Target, a flavin reductase from Flavobacteriales: MEQQDFRSICGQFATGITIITTTHNGKPYGFTANSFASVSLEPAIVLFCLKTASETNAVFQASKTFAVNILSEKQEAVSNAFASSKNSQEKRFEQVELLSSSAPVIKGGLGYLMGDIINYKVVGDHIVYFGKVMDGKRFEGNPLLYAKGGYQRLG

Starting nanobody binder: QVQLVESGGALVQPGGSLRLSCAASGFTVSTHYMSWYRQAPGKEREWVAAITSGGGSTSYEDSVKGRFTISRDDARNTVYLQMNSLKPEDTAVYYCARAVLWGDGGDLYWGQGTQVTVSS

Predicted structure:
Amino acid sequence: MEQQDFRSICGQFATGITIITTTHNGKPYGFTANSFASVSLEPAIVLFCLKTASETNAVFQASKTFAVNILSEKQEAVSNAFASSKNSQEKRFEQVELLSSSAPVIKGGLGYLMGDIINYKVVGDHIVYFGKVMDGKRFEGNPLLYAKGGYQRLG
Amino acid sequence: QVQLVESGGALVQPGGSLRLSCAASGFTVSTHYMSWYRQAPGKEREWVAAITSGGGSTSYEDSVKGRFTISRDDARNTVYLQMNSLKPEDTAVYYCARAVLWGDGGDLYWGQGTQVTVSS
Repeated sequence: MEQQDFRSICGQFATGITIITTTHNGKPYGFTANSFASVSLEPAIVLFCLKTASETNAVFQASKTFAVNILSEKQEAVSNAFASSKNSQEKRFEQVELLSSSAPVIKGGLGYLMGDIINYKVVGDHIVYFGKVMDGKRFEGNPLLYAKGGYQRLG
Repeated sequence: QVQLVESGGALVQPGGSLRLSCAASGFTVSTHYMSWYRQAPGKEREWVAAITSGGGSTSYEDSVKGRFTISRDDARNTVYLQMNSLKPEDTAVYYCARAVLWGDGGDLYWGQGTQVTVSS
């Protein structure tokens, strides 16, 4: 199967958008992901995926912590800033205000989850991370949606 | 099939104006984060301007703020870059780019580019 066909088919599955973050040696790191899923209720576990070629893998594996920041419909520019390989981590975090620098937690989203990375596995050209959720908070707003290769809105 | 076709590049004198167009087919610009990049001879391609899918927000590289304006016409499925007060430093091939998200990040899809030359 050609990569474009695979992406096109997967794109029919509408998702929200997240920014996955961590702090390492006092510095924030993050990337855009829509390959996020809830896995378990007890214990509360999520997964997220990062391409093996990303230098950020070493950071997540060293910090062993994560936050998932669920983006609101107003945060499309944030989604693109954290998705672009042309943006350094410094450039990415210039685009946001933080609610907490420890996770870090990005202000303006629909909520966050945070906790510890308990396992990860190389699967093809990605690493699947499993995170045990220790804390989180929900905020009001409408989600930033992604489907059919583009951004979508509720209703 | 996705296509981006840039046009409007020309030779202009310093202080002049141009409007670049990016005609899109195979997708709807109104649902995408669209941007302009440029590449001067011997340099890396650099970001110039972007517009969000809802049309609610635009952003610009510092050296072009106040001189360049990105816009779009959803009925014509076209993105524009209005360039005013052009300087020799703006000489470059200008590319329209479509951003797409897949999994853990995004890709940029480029047009063929249009040459802008600002000569004194």

The site on the target comprises helical patches at Phe6–Cys10 and Glu76–Ala83, strand and loop residues Phe31–Ser35, Cys49–Lys51 and His126, and the Tyr146–Arg153 loop. The binder engages it mainly through CDR3, supported by CDR1 and CDR2. Both chains are numbered sequentially, without an antibody scheme, and residues below belong to the binder unless assigned to the target. All structures and binding changes are computational predictions, not experimental observations. Each mutant is built on, and compared with, the best design so far, termed the parent sequence.

Gly103Met is annotated as affinity-enhancing in the prediction. This CDR3 position keeps its backbone hydrogen bonds to target Asn34, and the new side chain lies against target Ser35, Cys49 and His126. Covering surface that glycine cannot reach probably outweighs the loss of a backbone hydrogen bond between Gly105 and target Thr32. The change is carried forward.

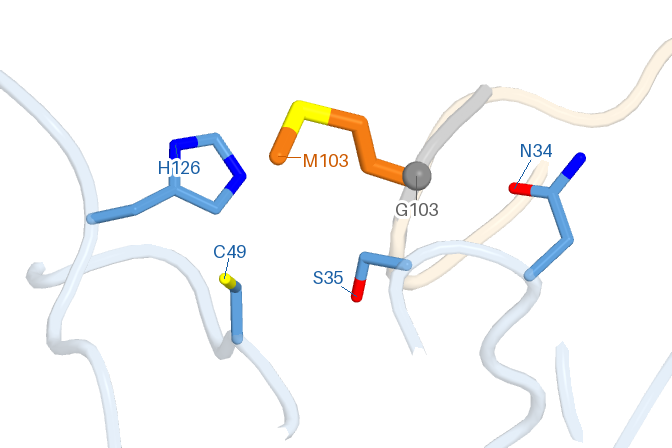
Gly103Met, with the old residue in gray, the new side chain in orange, and target Asn34, Ser35, Cys49 and His126 in blue. The close-ups each come from a single predicted structure, whose polar contacts are dashed; only those that persist from model to model count as bonds in the text.

After Thr52Leu, Met103Gly and Asp104Ser, the binder is predicted to hold the target far more loosely than the parent sequence does. No reliable complex emerges. In the parent, Thr52 touches target Glu76, while Asp104 forms a salt bridge with target Lys51 and a hydrogen bond to target His126. Removing both that charge and the methionine packing may explain the decline.

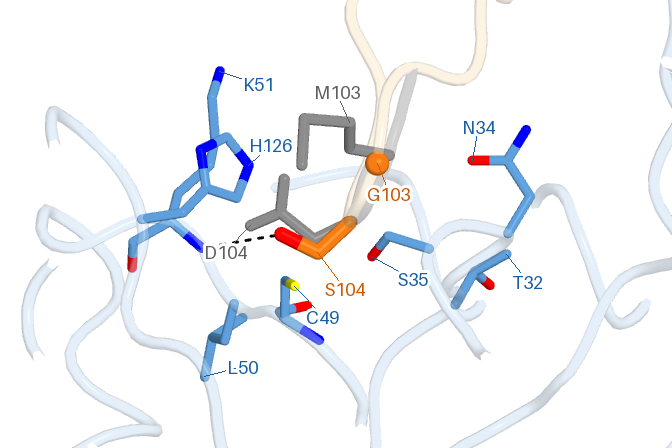
Asp104Ser and Met103Gly near target Asn34, Cys49, Lys51 and His126.

When Leu101Ile is modeled, the complex is stabilized. Isoleucine preserves the packing against target Thr32 and Tyr146 and the backbone hydrogen bond to the latter. Contact with target Ile17 lapses, but Gly105 regains its bond to target Thr32, suggesting that the β-branched side chain seats CDR3 better. This mutant becomes the parent sequence.

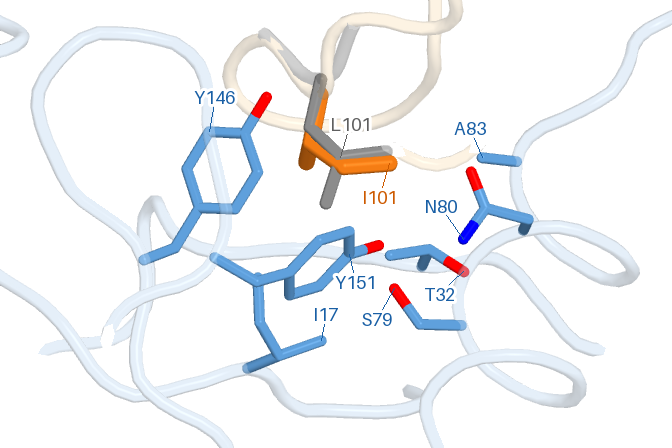
Leu101Ile among target Ile17, Thr32, Ala83 and Tyr146.

Val100Ala, Asp104Phe and Leu108Trp together appear to impair predicted binding severely. The binder cannot be placed with confidence. Val100 and Leu108 only graze the target in the parent, so losing the Asp104 salt bridge is a plausible cause, although the three effects are not separable.

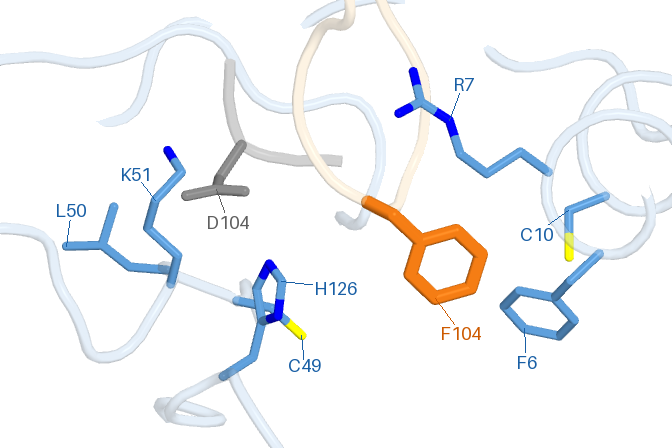
Asp104Phe, superposed on the parent's pose, near target Phe6, Lys51 and His126.

The combination of Ser53Thr, Arg98Gly and Trp102Met is likely, by computation, to be strongly detrimental to binding. Its bound geometry is uncertain. In the parent, Ser53 hydrogen-bonds to target Glu76, Arg98 makes little contact, and Trp102 rests against target Phe6, Arg7 and Cys10. Crowding at position 53 and loss of the aromatic ring could both contribute.

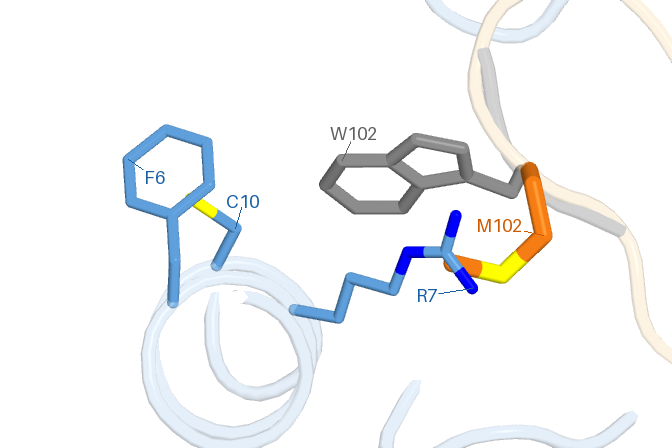
Trp102Met beside target Phe6, Arg7 and Cys10.

For Trp102Tyr, Met103Gln and Asp104Leu, predicted affinity is greatly diminished. No dependable structure is available to apportion the effect. Tyrosine remains aromatic, but glutamine brings a polar amide to the methionine's packing site, and leucine cannot pair with the charge of target Lys51.

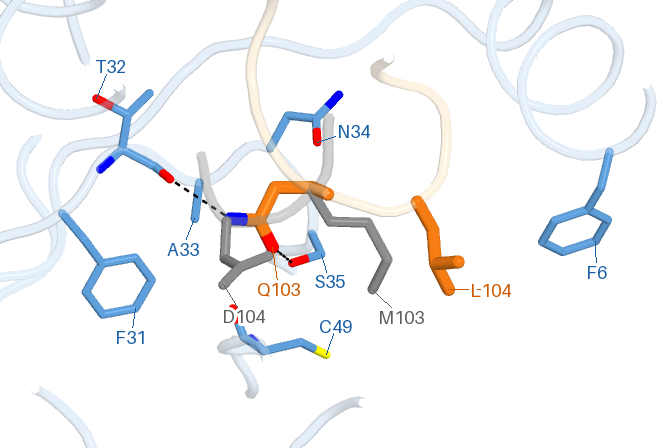
Met103Gln and Asp104Leu near target Phe31, Asn34, Ser35 and Cys49.

Trp102Asp is classed as affinity-reducing by the model. Aspartate gains a salt bridge with target Arg7 but gives up target Phe6 and Cys10. His32 also loses its packing against target Gly150, as does Met103 against target Cys49. This helix seems to reward nonpolar coverage more than charge pairing, and tryptophan stays.

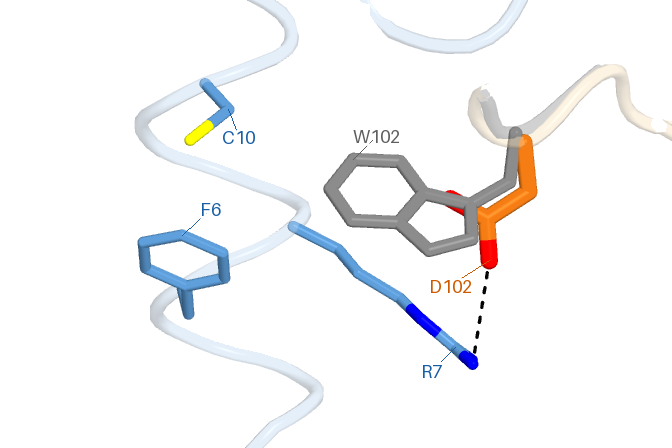
Trp102Asp beside target Phe6, Arg7 and Cys10.

With Ile101Phe, the binder is expected to grip the target much more loosely than the parent sequence does. The model settles on no clear arrangement. The space by target Thr32 and Tyr146 accepts leucine or isoleucine but is presumably too confined for a rigid ring.

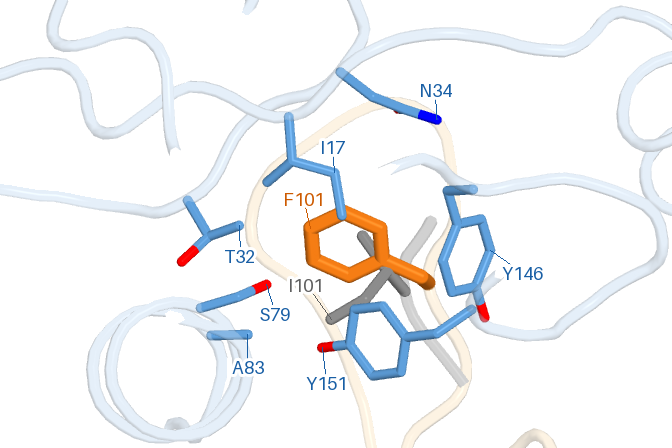
Ile101Phe among target Ile17, Thr32, Ala83 and Tyr146.

Modeling Ser53Trp greatly destabilizes the complex. The parent's small CDR2 serine hydrogen-bonds to target Glu76 through both backbone and side chain and lies against target Tyr151. The mutant's contacts are unresolved, but an indole lacks the hydroxyl and probably does not fit.

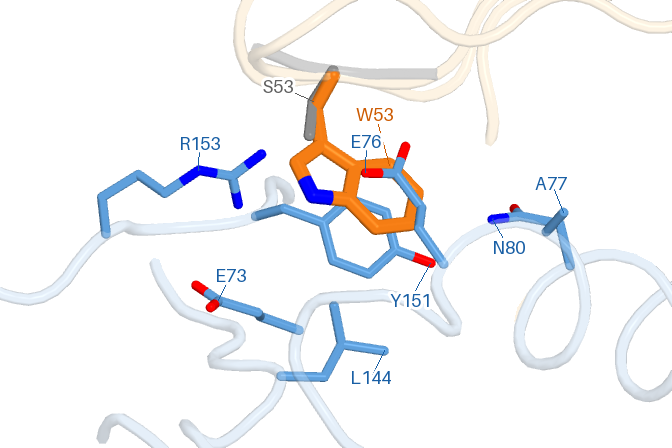
Ser53Trp, superposed on the parent's pose, near target Glu76, Asn80 and Tyr151.

Ser53Arg appears to weaken predicted binding sharply. Although arginine could in principle pair with target Glu76, no trustworthy complex results. Together with the tryptophan mutant, this suggests that small size matters more here than complementary charge.

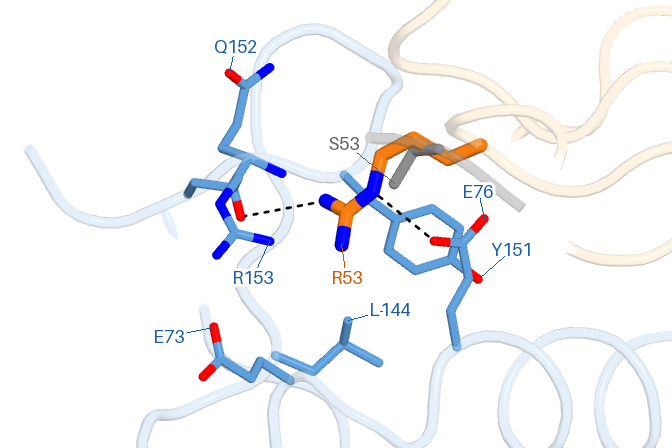
Ser53Arg near target Glu73, Glu76, Tyr151 and Arg153.

Gly54Phe, Ala99Leu and Trp102Phe are jointly predicted to benefit binding. Where Gly54 has no persistent contact, phenylalanine lies along target Tyr151, Gln152 and Arg153. Leu99 remains peripheral, and Phe102 covers the same target residues as tryptophan. Elsewhere, framework Trp47 reaches target Lys86, Ile101 meets target Ala83, and the Met103 backbone bonds to target Ser35, while Tyr33 leaves target Glu76. The new CDR2 packing is an attractive explanation, but no mutant isolates it. All three changes enter the parent sequence.

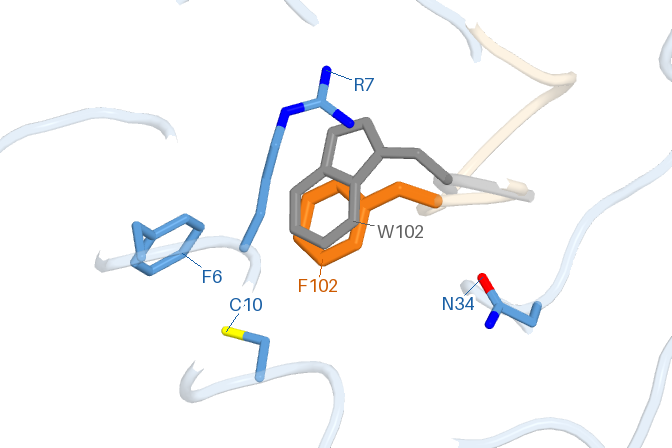
Trp102Phe with target Phe6, Arg7, Cys10 and Asn34.

For His32Gly, Leu99Tyr and Asp104Ile, computed affinity falls far below that of the parent sequence. The binder shifts on the target. Glycine forfeits the CDR1 histidine's hydrogen bond to target Gly149 and its packing along that loop. Ile104 abandons target Lys51 and contacts target Phe6. Tyr99 gains a hydrogen bond to the backbone of target Ala83, which evidently does not compensate.

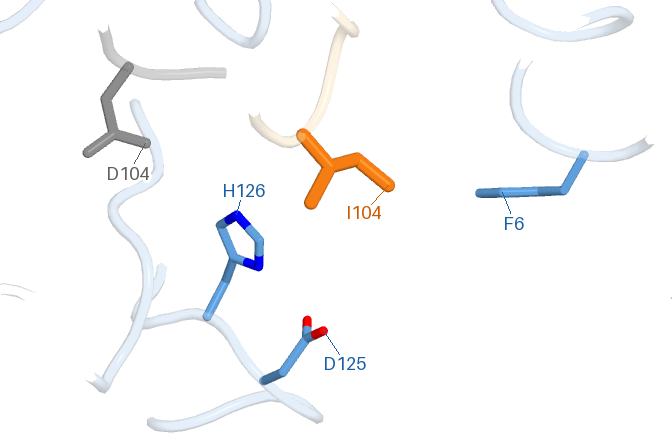
Asp104Ile near target Phe6, Asp125 and His126, with the parent superposed on the mutant's pose.

Gly106Tyr is annotated as strongly affinity-reducing in the prediction. Tyrosine lies against target Ala83, Ser84 and Ser85, but the glycine's backbone hydrogen bond to target Ala83 disappears. So do backbone bonds from Met103 to target Ser35 and from Asp104 to target Lys51. A side chain here probably disturbs the fit of the neighboring CDR3 backbone.

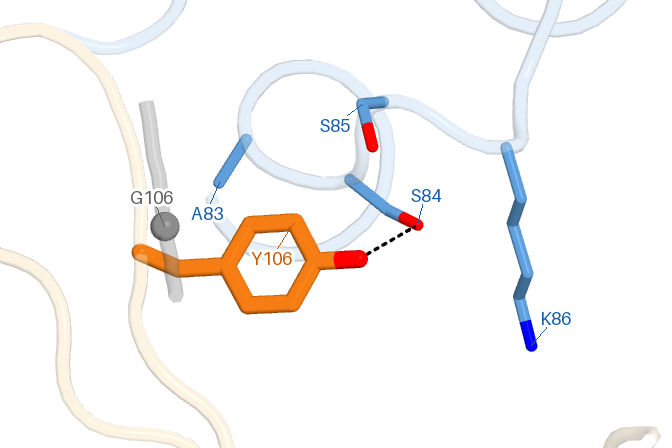
Gly106Tyr beside target Ala83, Ser84, Ser85 and Lys86.

After Phe102Ser, Asp104Phe and Gly106Ala, the modeled hold on the target is much looser. Ser102 hydrogen-bonds to target Arg7, while Phe104 takes over the helical patch vacated by Phe102 and leaves target Lys51 to pair with Asp107. Backbone bonds are lost from position 106 to target Ala83 and from Met103 to target Asn34 and Ser35. The substitute contacts seem a poor exchange for the original loop arrangement.

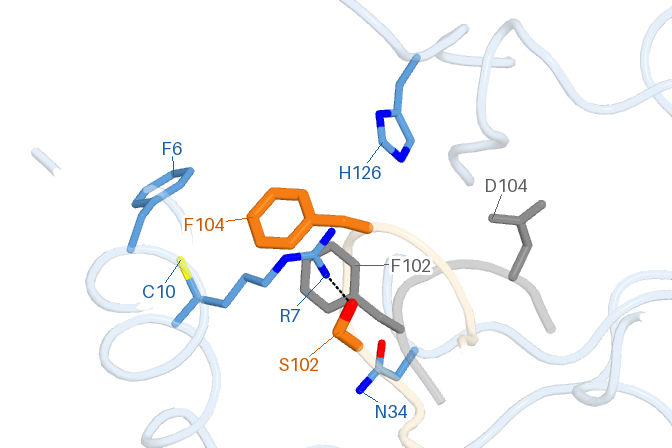
Asp104Phe and Phe102Ser near target Phe6, Arg7, Cys10 and His126, with the parent superposed on the mutant's pose.

When Phe54Tyr is modeled, the stability of the complex is essentially unaffected. The ring still covers target Tyr151–Arg153 and adds a hydrogen bond to the backbone of target Tyr151. That bond may only repay the cost of taking the hydroxyl out of water. Phenylalanine is retained.

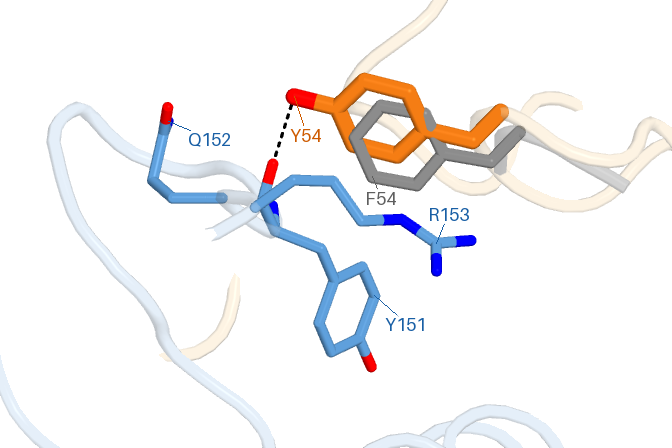
Phe54Tyr against target Tyr151, Gln152 and Arg153.

Ser53Asn, Met103Ile and Gly106Met appear to impair predicted binding greatly. Asn53 touches target Glu76 without the serine's hydrogen bonds. Ile103 reproduces the methionine's contacts, and Met106 keeps the backbone bond to target Ala83 while adding packing. However, Ile101 loses target Ala83, and Asp104 loses its backbone bond to target Lys51. These losses may matter, but no single change can be held responsible.

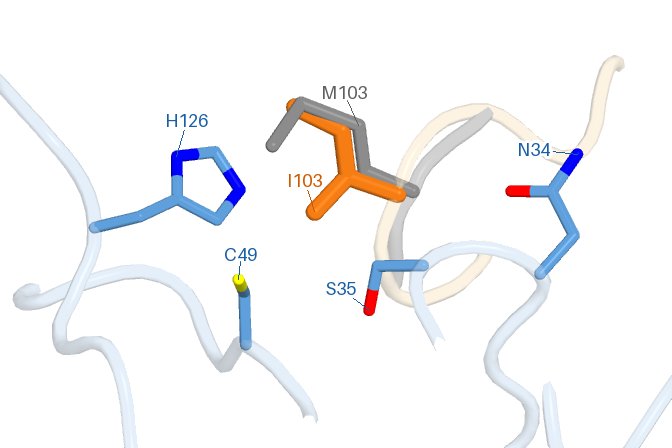
Met103Ile with target Asn34, Ser35, Cys49 and His126.

The best design overall carries Gly54Phe, Ala99Leu, Leu101Ile, Trp102Phe and Gly103Met, and is predicted to bind far better than the starting nanobody, with a confidently modeled interface.

Its sequence is: QVQLVESGGALVQPGGSLRLSCAASGFTVSTHYMSWYRQAPGKEREWVAAITSFGGSTSYEDSVKGRFTISRDDARNTVYLQMNSLKPEDTAVYYCARLVIFMDGGDLYWGQGTQVTVSS

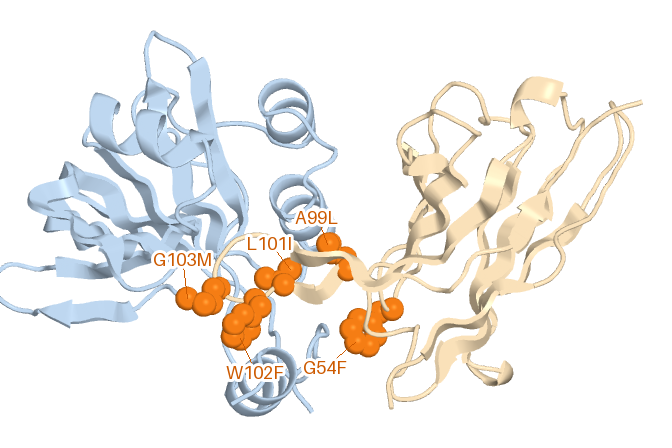
The whole complex, with the target in pale blue, the binder in pale orange, and side chains that differ from the start as orange spheres.

The predictions favor a CDR3 that combines nonpolar packing with backbone hydrogen bonding. Position 101 suits isoleucine against target Thr32 and Tyr146, position 102 tryptophan or phenylalanine against target Phe6, Arg7 and Cys10, and position 103 methionine against target Ser35, Cys49 and His126. Asp104 supplies the charge for target Lys51; every mutant replacing it fares much worse, although it is never changed alone. Gly105 and Gly106 bond to the backbone of target Thr32 and Ala83. Outside CDR3, the favored arrangement keeps His32 by target Gly149, a small Ser53 bonded to target Glu76, and phenylalanine or tyrosine at position 54 over target Tyr151–Arg153. The predictions argue against bulky residues at positions 53 and 106, a ring at 101, and trading the aromatic packing at 102 for a salt bridge.